Nanobody designs against a DUF2969 family protein

The target is a DUF2969 family protein from Agrilactobacillus fermenti: MAKKEQKIDVEVKDISAGETQKFELWIKDSAFATITQISEQRFETQFASQIEPRHFKTLDDAINDALMEYNLHRGS

The starting nanobody, numbered sequentially along its chain, is: QVQLQESGGGLVQAGGSLRLSCAVSGITSSGYSVYWYRQAPGKQRELVAIIMYDGITIYADSAKGRFTISRDNTKNTVYLQMDNLKPEDTAVYYCNANYGSGPYWGQGTQVTVSS

Computed backbone of the complex, before any changes:
Amino acid sequence: MAKKEQKIDVEVKDISAGETQKFELWIKDSAFATITQISEQRFETQFASQIEPRHFKTLDDAINDALMEYNLHRGS
Amino acid sequence: QVQLQESGGGLVQAGGSLRLSCAVSGITSSGYSVYWYRQAPGKQRELVAIIMYDGITIYADSAKGRFTISRDNTKNTVYLQMDNLKPEDTAVYYCNANYGSGPYWGQGTQVTVSS
Repeated sequence: MAKKEQKIDVEVKDISAGETQKFELWIKDSAFATITQISEQRFETQFASQIEPRHFKTLDDAINDALMEYNLHRGS
Repeated sequence: QVQLQESGGGLVQAGGSLRLSCAVSGITSSGYSVYWYRQAPGKQRELVAIIMYDGITIYADSAKGRFTISRDNTKNTVYLQMDNLKPEDTAVYYCNANYGSGPYWGQGTQVTVSS
């Protein structure tokens, strides 16, 4: 069987300023997480539903974590 | 070593289409994500689209409904299909792979959309 591409209706809004990358992750009309580059190898994810942020060395890890967290909240 | 090479840019009329390619060498698997960015003159670089290592795609609001990112693992190449192009899409487009101690960037390909 061909591998089925998983569809997730997550959009990214690039709100970067200067040399610092900053992204909002959205489902429909609701932002559920913000990822901010703190330094070259440090990204911070703040979820709308959580008080404590999470930290990652790469943007890829931050995005992957956010997608996984969203799926857990959907009960998947 | 890891290298990314963009191609497929050019001059196109508004409403037209282009397909950009990002050929990846030096990585022996599809276990990496590819990001497309663009930068117009005098503006900050902005994220356009992502294809994650597991095939999940994510689009910026400016690209939603007009651009499609895809991957051909047999060619180790990621594509950005751009439809219904507008003059504001004029920019240098860069692909970027987050892998190992990266990121790794391509050299960019120019897209120019005339009105």

Every structure and binding outcome here comes from computation rather than experiment.

Design 1. Following Thr57Leu in CDR2, the complex shows improved predicted binding. Threonine only grazes the target's Glu5 and Ile8, and leucine likewise just brushes Ile8 and Val10, so these contacts explain little. The pose shifts, however, bringing the binder's Ser33, Met52 and Tyr53 against target Asp60, which may be the benefit. This design becomes the parent, the best so far, on which we build.

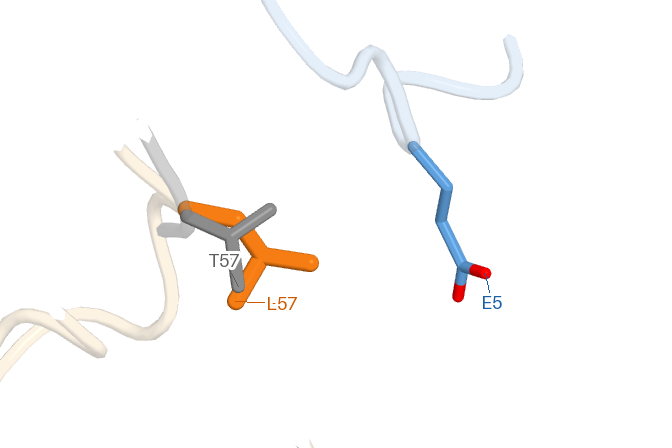
Thr57Leu near target Glu5, with the old side chain in gray, the new in orange and target residues in blue. In every panel, a dashed line is a polar contact in that particular model; the description keeps to bonds found in a majority of the models.

Design 2. With Ser33Arg/Asp54Ser, the predicted affinity falls sharply. In the parent, Ser33 of CDR1 hydrogen-bonds to target Asp60, while Asp54 of CDR2 just reaches target Asn64. The variant has no reliable pose. Arginine might suit an aspartate by charge yet be too large here, though we cannot separate the replacements.

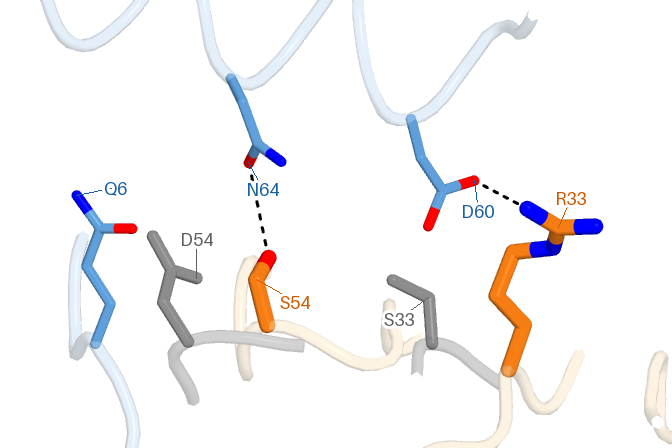
Ser33Arg/Asp54Ser with target Gln6, Asp60 and Asn64.

Design 3. With Ser33Asn/Tyr53Ile/Tyr59Lys, the binder is predicted to bind less tightly. The pose moves, and Asn33 hydrogen-bonds to target Asn64 instead of Asp60. Tyr53 lay against the target's helix, bonding to Asp61 and Asn64, but isoleucine has no polar group and makes no lasting contact. Lys59 keeps a backbone bond to target Val12 and loses the one to Val10. A looser hold on the helix is a plausible cause.

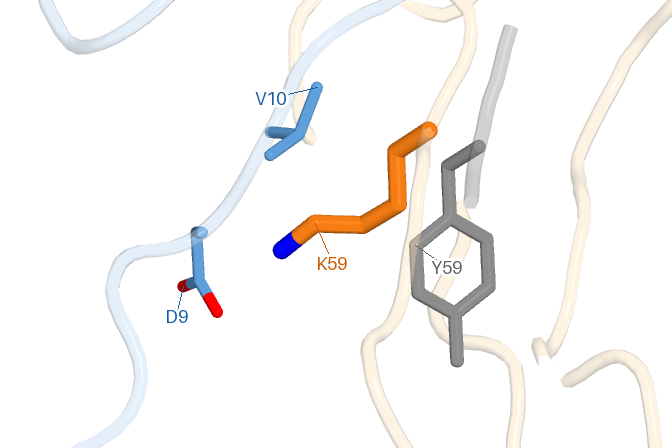
Tyr59Lys with target Asp9 and Val10.

Design 4. Following Ser101Glu in CDR3, the complex shows essentially unchanged predicted binding. Neither side chain stays in touch with the target, so the new charge presumably has nothing to act on. We keep the parent.

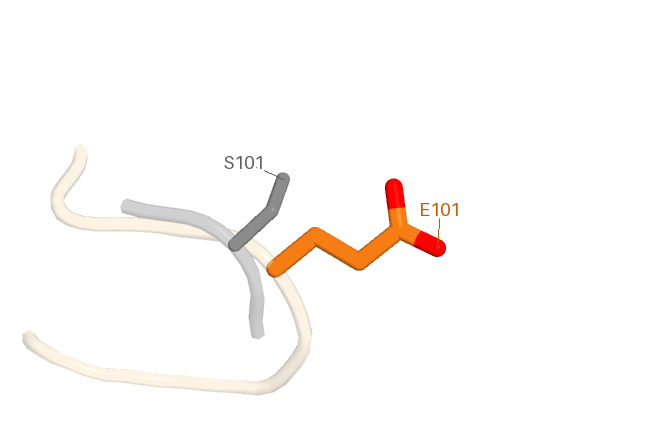
Ser101Glu, with no target residue close enough to draw.

Design 5. With Ser33Val/Tyr59Phe/Asn98Lys, the computed affinity drops steeply. No dependable pose emerges. Valine cannot supply Ser33's hydrogen bond to target Asp60, phenylalanine removes a hydroxyl from a residue that binds through its backbone, and lysine adds charge where Asn98 of CDR3 skims target Thr58 and Asp60. Any of them could contribute.

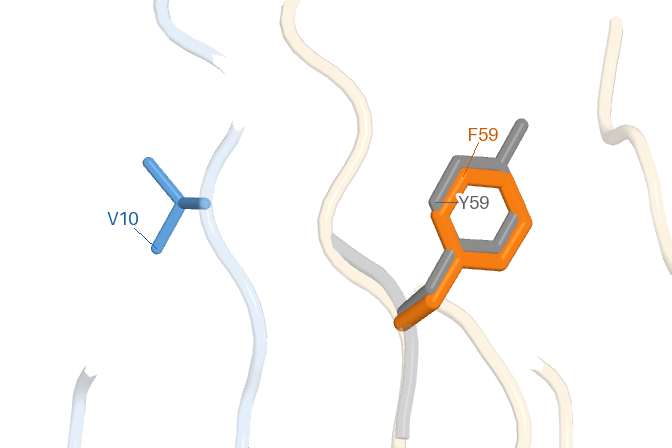
Tyr59Phe laid onto the parent's pose, with target Val10.

Design 6. With Asp54Asn/Asn98Glu, the binder is expected to bind more tightly. Both positions had only glancing contacts. Now Asn54 hydrogen-bonds to target Asn64, and the longer Glu98 rests against target Thr58. Removing a negative charge near the acidic helix may help, as may the extra reach at 98. The pair goes forward together in the new parent.

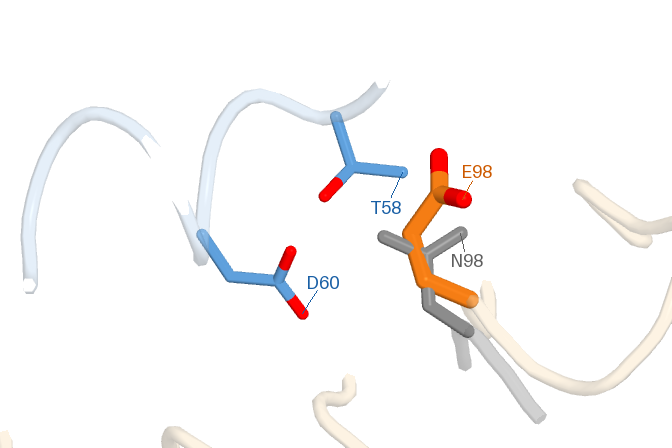
Asn98Glu with target Thr58 and Asp60.

Design 7. Following Tyr53Lys/Leu57Glu/Tyr59Gly, all in CDR2, the modelled complex shows improved binding. Lys53 turns tyrosine's hydrogen bond with target Asp61 into a salt bridge and adds a backbone bond to Asp60, a natural fit for this acidic patch. Glu57 makes no persistent contact, and Gly59 preserves the backbone pairing with target Val12. Elsewhere, the backbone of binder Leu47 bonds to target Asp14, and binder Glu98 bonds to the backbone of target Leu59. All three replacements are carried forward.

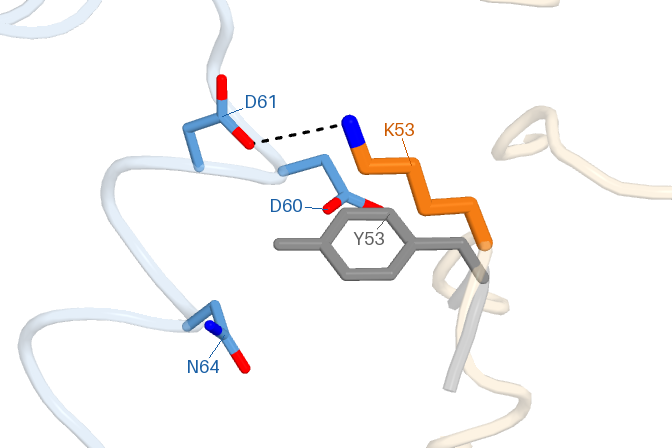
Tyr53Lys with target Asp60, Asp61 and Asn64.

Design 8. With Gly59Tyr, the predicted affinity falls a long way. This reversal isolates one part of the previous step. The backbone bond to target Val12 survives, but binder Leu47 loses its contacts with target Val12 and Asp14, and binder Lys53 loses its backbone bond to Asp60. We can infer that the ring hinders this parent from seating well, and that glycine matters.

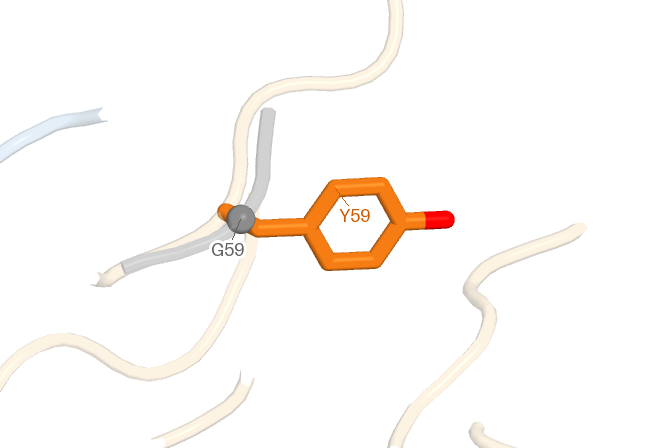
Gly59Tyr, with no target residue near enough to be shown.

Design 9. With Tyr35Arg in CDR1, the binder appears in the model to bind far less tightly. Tyrosine lies against target Leu59 and hydrogen-bonds to the backbone of Asp60. Arginine still touches Leu59 but trades that bond for a salt bridge with Asp60, while the binder's Ser33 and Lys53 stop packing on that aspartate. The new charge pair seems a poor exchange for the fit around tyrosine.

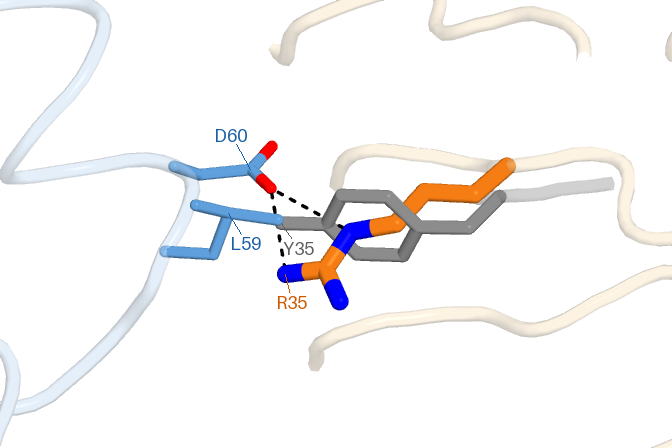
Tyr35Arg with target Leu59 and Asp60.

Design 10. Following Lys53Arg/Glu57Leu/Gly102Arg, the complex shows stronger predicted binding. Arginine's broad charged tip lets residue 53 form salt bridges with target Asp60 as well as Asp61. Where Glu57 was idle, Leu57 lies along target Glu5, Gln6 and Lys7 and pairs its backbone with Gln6 and Ile8. Arg102 in CDR3, like the glycine before it, only grazes target Gln41. The contacts point to 53 and 57, although neither replacement is isolated. This is our new parent.

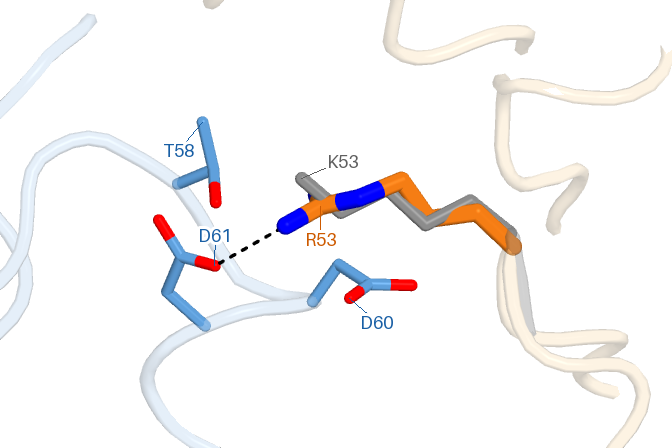
Lys53Arg with target Thr58, Asp60 and Asp61.

Design 11. With Ser33Asp, the expected affinity plunges. Serine sits directly against target Asp60, and with aspartate there the model finds no trustworthy pose. Repulsion between the carboxylates is a likely reason, perhaps compounded by the larger side chain.

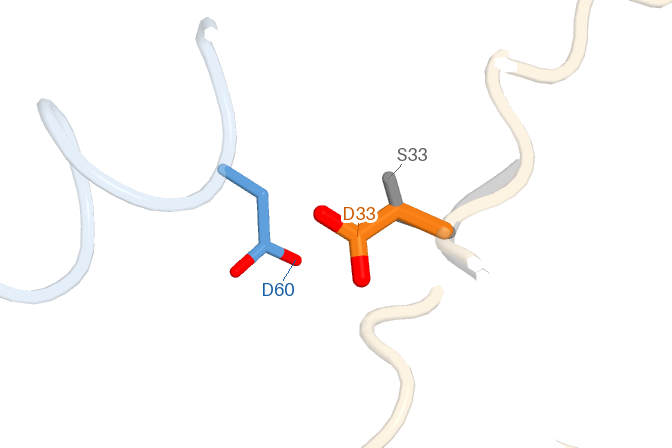
Ser33Asp superimposed on the parent's pose, with target Asp60.

Design 12. With Tyr35Ile/Met52Lys/Ile58Trp, the binder is predicted to bind much less tightly. Again the pose is uncertain. Isoleucine cannot make Tyr35's bond to the target backbone. Lysine puts a charge where Met52 covers target Asp60, Ile63 and Asn64, and tryptophan adds bulk where Ile58 nestles among target Ile8, Val10, Glu11 and Val12. Each could disturb the packing, so we cannot single one out.

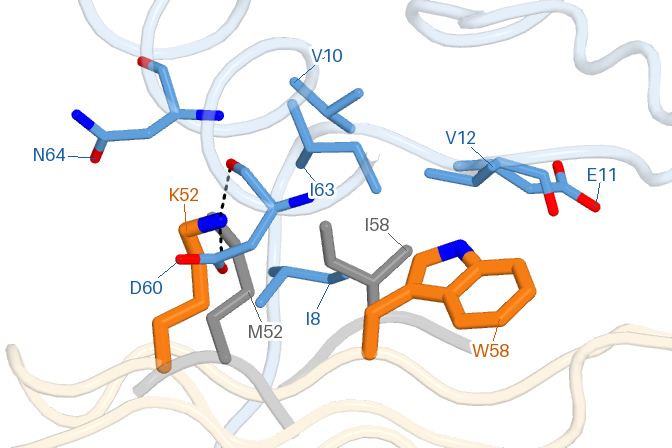
Ile58Trp/Met52Lys with target Ile8, Val10, Glu11, Val12, Asp60, Ile63 and Asn64.

Design 13. Following Glu98Phe/Ser101Asp/Arg102Thr in CDR3, the modelled complex shows severely impaired binding. Glu98 accepted hydrogen bonds from the backbone of target Leu59 and Asp60, which phenylalanine cannot do, and Phe98 makes no stable contact. Asp101 touches target Lys57 but gives up serine's backbone bond to Gln41, and Thr102 is out of contact. Losing the glutamate anchor is the likeliest cause, though it is not tested alone.

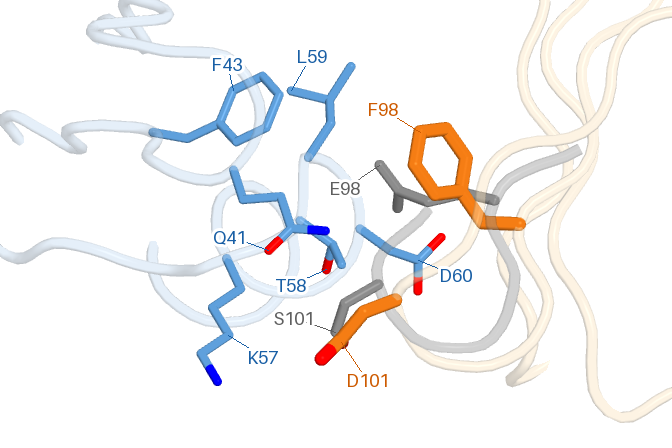
Ser101Asp/Glu98Phe with target Gln41, Phe43, Lys57, Thr58, Leu59 and Asp60.

Design 14. With Ser33Asn/Ile51Val/Ile56Thr, the computed affinity falls heavily. Asn33 stays against target Asp60 and adds a hydrogen bond to Asn64. In CDR2, however, the shorter Val51 no longer reaches target Glu5, and Thr56 keeps Ile8 but loses Leu67. Binder Arg53 also loses its backbone bond to Asp60. The added bond apparently cannot offset the reduced packing, and asparagine may itself crowd position 33.

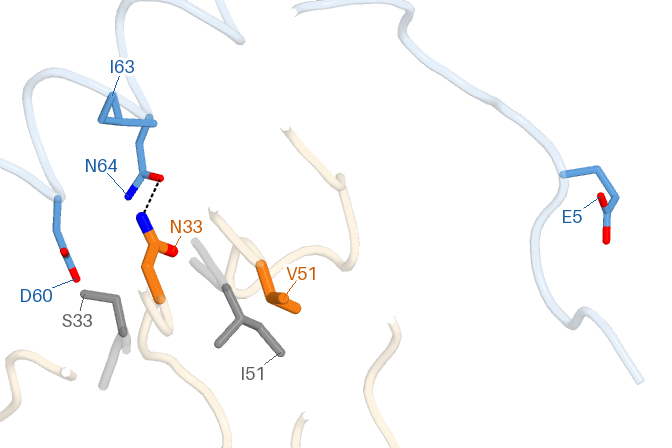
Ser33Asn/Ile51Val with target Glu5, Asp60, Ile63 and Asn64.

Design 15. With Arg53Asn, the binder is expected to bind less tightly. Asparagine hydrogen-bonds to target Asn64, but the salt bridges with Asp60 and Asp61 vanish, and binder Glu98 now sits close to the like-charged Asp60. This single replacement supports the value of a long, positive side chain at 53.

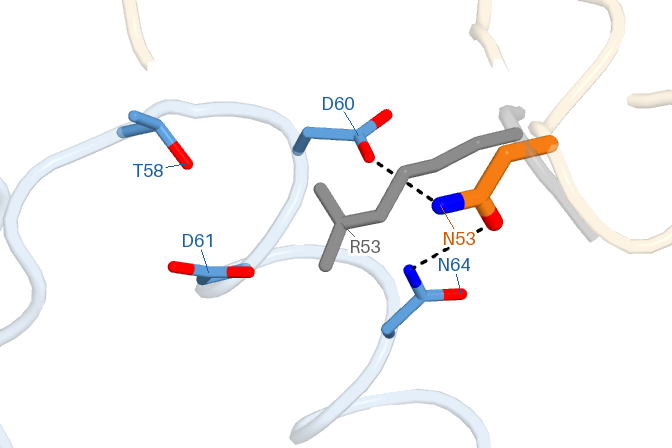
Arg53Asn with target Thr58, Asp60, Asp61 and Asn64.

Design 16. Following Gly59Asp, the complex shows about the same predicted binding. Aspartate keeps the backbone bond to target Val12 and adds a salt bridge with Lys7, yet brings no clear gain. Position 59 seems to tolerate this modest side chain, unlike tyrosine. The parent stays.

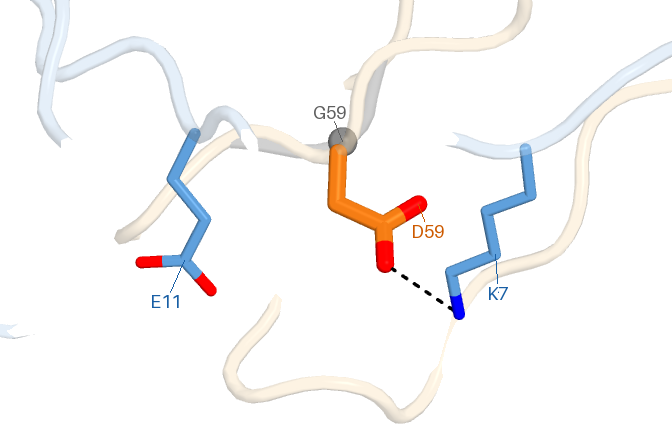
Gly59Asp with target Lys7 and Glu11.

The best overall is design 10, which carries Tyr53Arg/Asp54Asn/Thr57Leu/Tyr59Gly/Asn98Glu/Gly102Arg. It has a confidently modelled interface and is predicted to bind far better than the starting nanobody.

Its sequence is: QVQLQESGGGLVQAGGSLRLSCAVSGITSSGYSVYWYRQAPGKQRELVAIIMRNGILIGADSAKGRFTISRDNTKNTVYLQMDNLKPEDTAVYYCNAEYGSRPYWGQGTQVTVSS

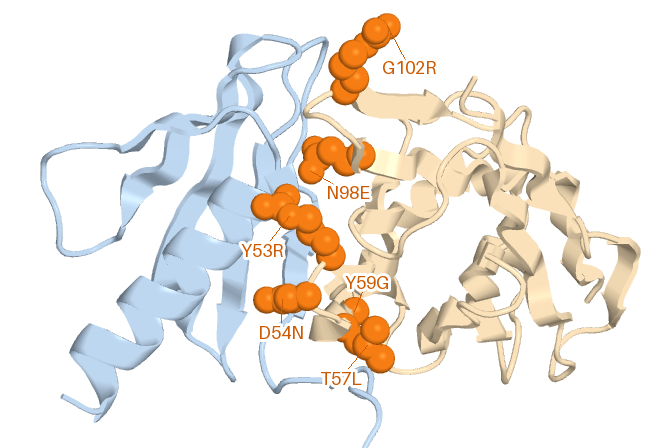
The final complex, with the target in pale blue, the binder in pale orange and side chains that differ from the start as orange spheres.

So what does this target want? At its helix, the predictions favor a long, positive residue at binder position 53, facing target Asp60 and Asp61. Around it they favor a small, neutral Ser33, with Tyr35 and Glu98 bonding to the target's backbone and Met52 resting on target Ile63.

Along the target's stretch from Glu5 to Asp14, they favor backbone pairing supported by aliphatic side chains: the binder's Leu47, Ile51, Ile56, Leu57 and Ile58. Most of that support comes from contacts and combined replacements, so individual preferences are less certain. Binder position 59 works through its backbone and does well as glycine or aspartate.

The predictions argue against aspartate at 33, arginine at 35, a short neutral residue at 53 and a return to tyrosine at 59. Every design that replaces Ser33 fares worse, though only aspartate is tried alone. And an added salt bridge or hydrogen bond brings no predicted gain in the designs where it comes at the expense of the surrounding packing.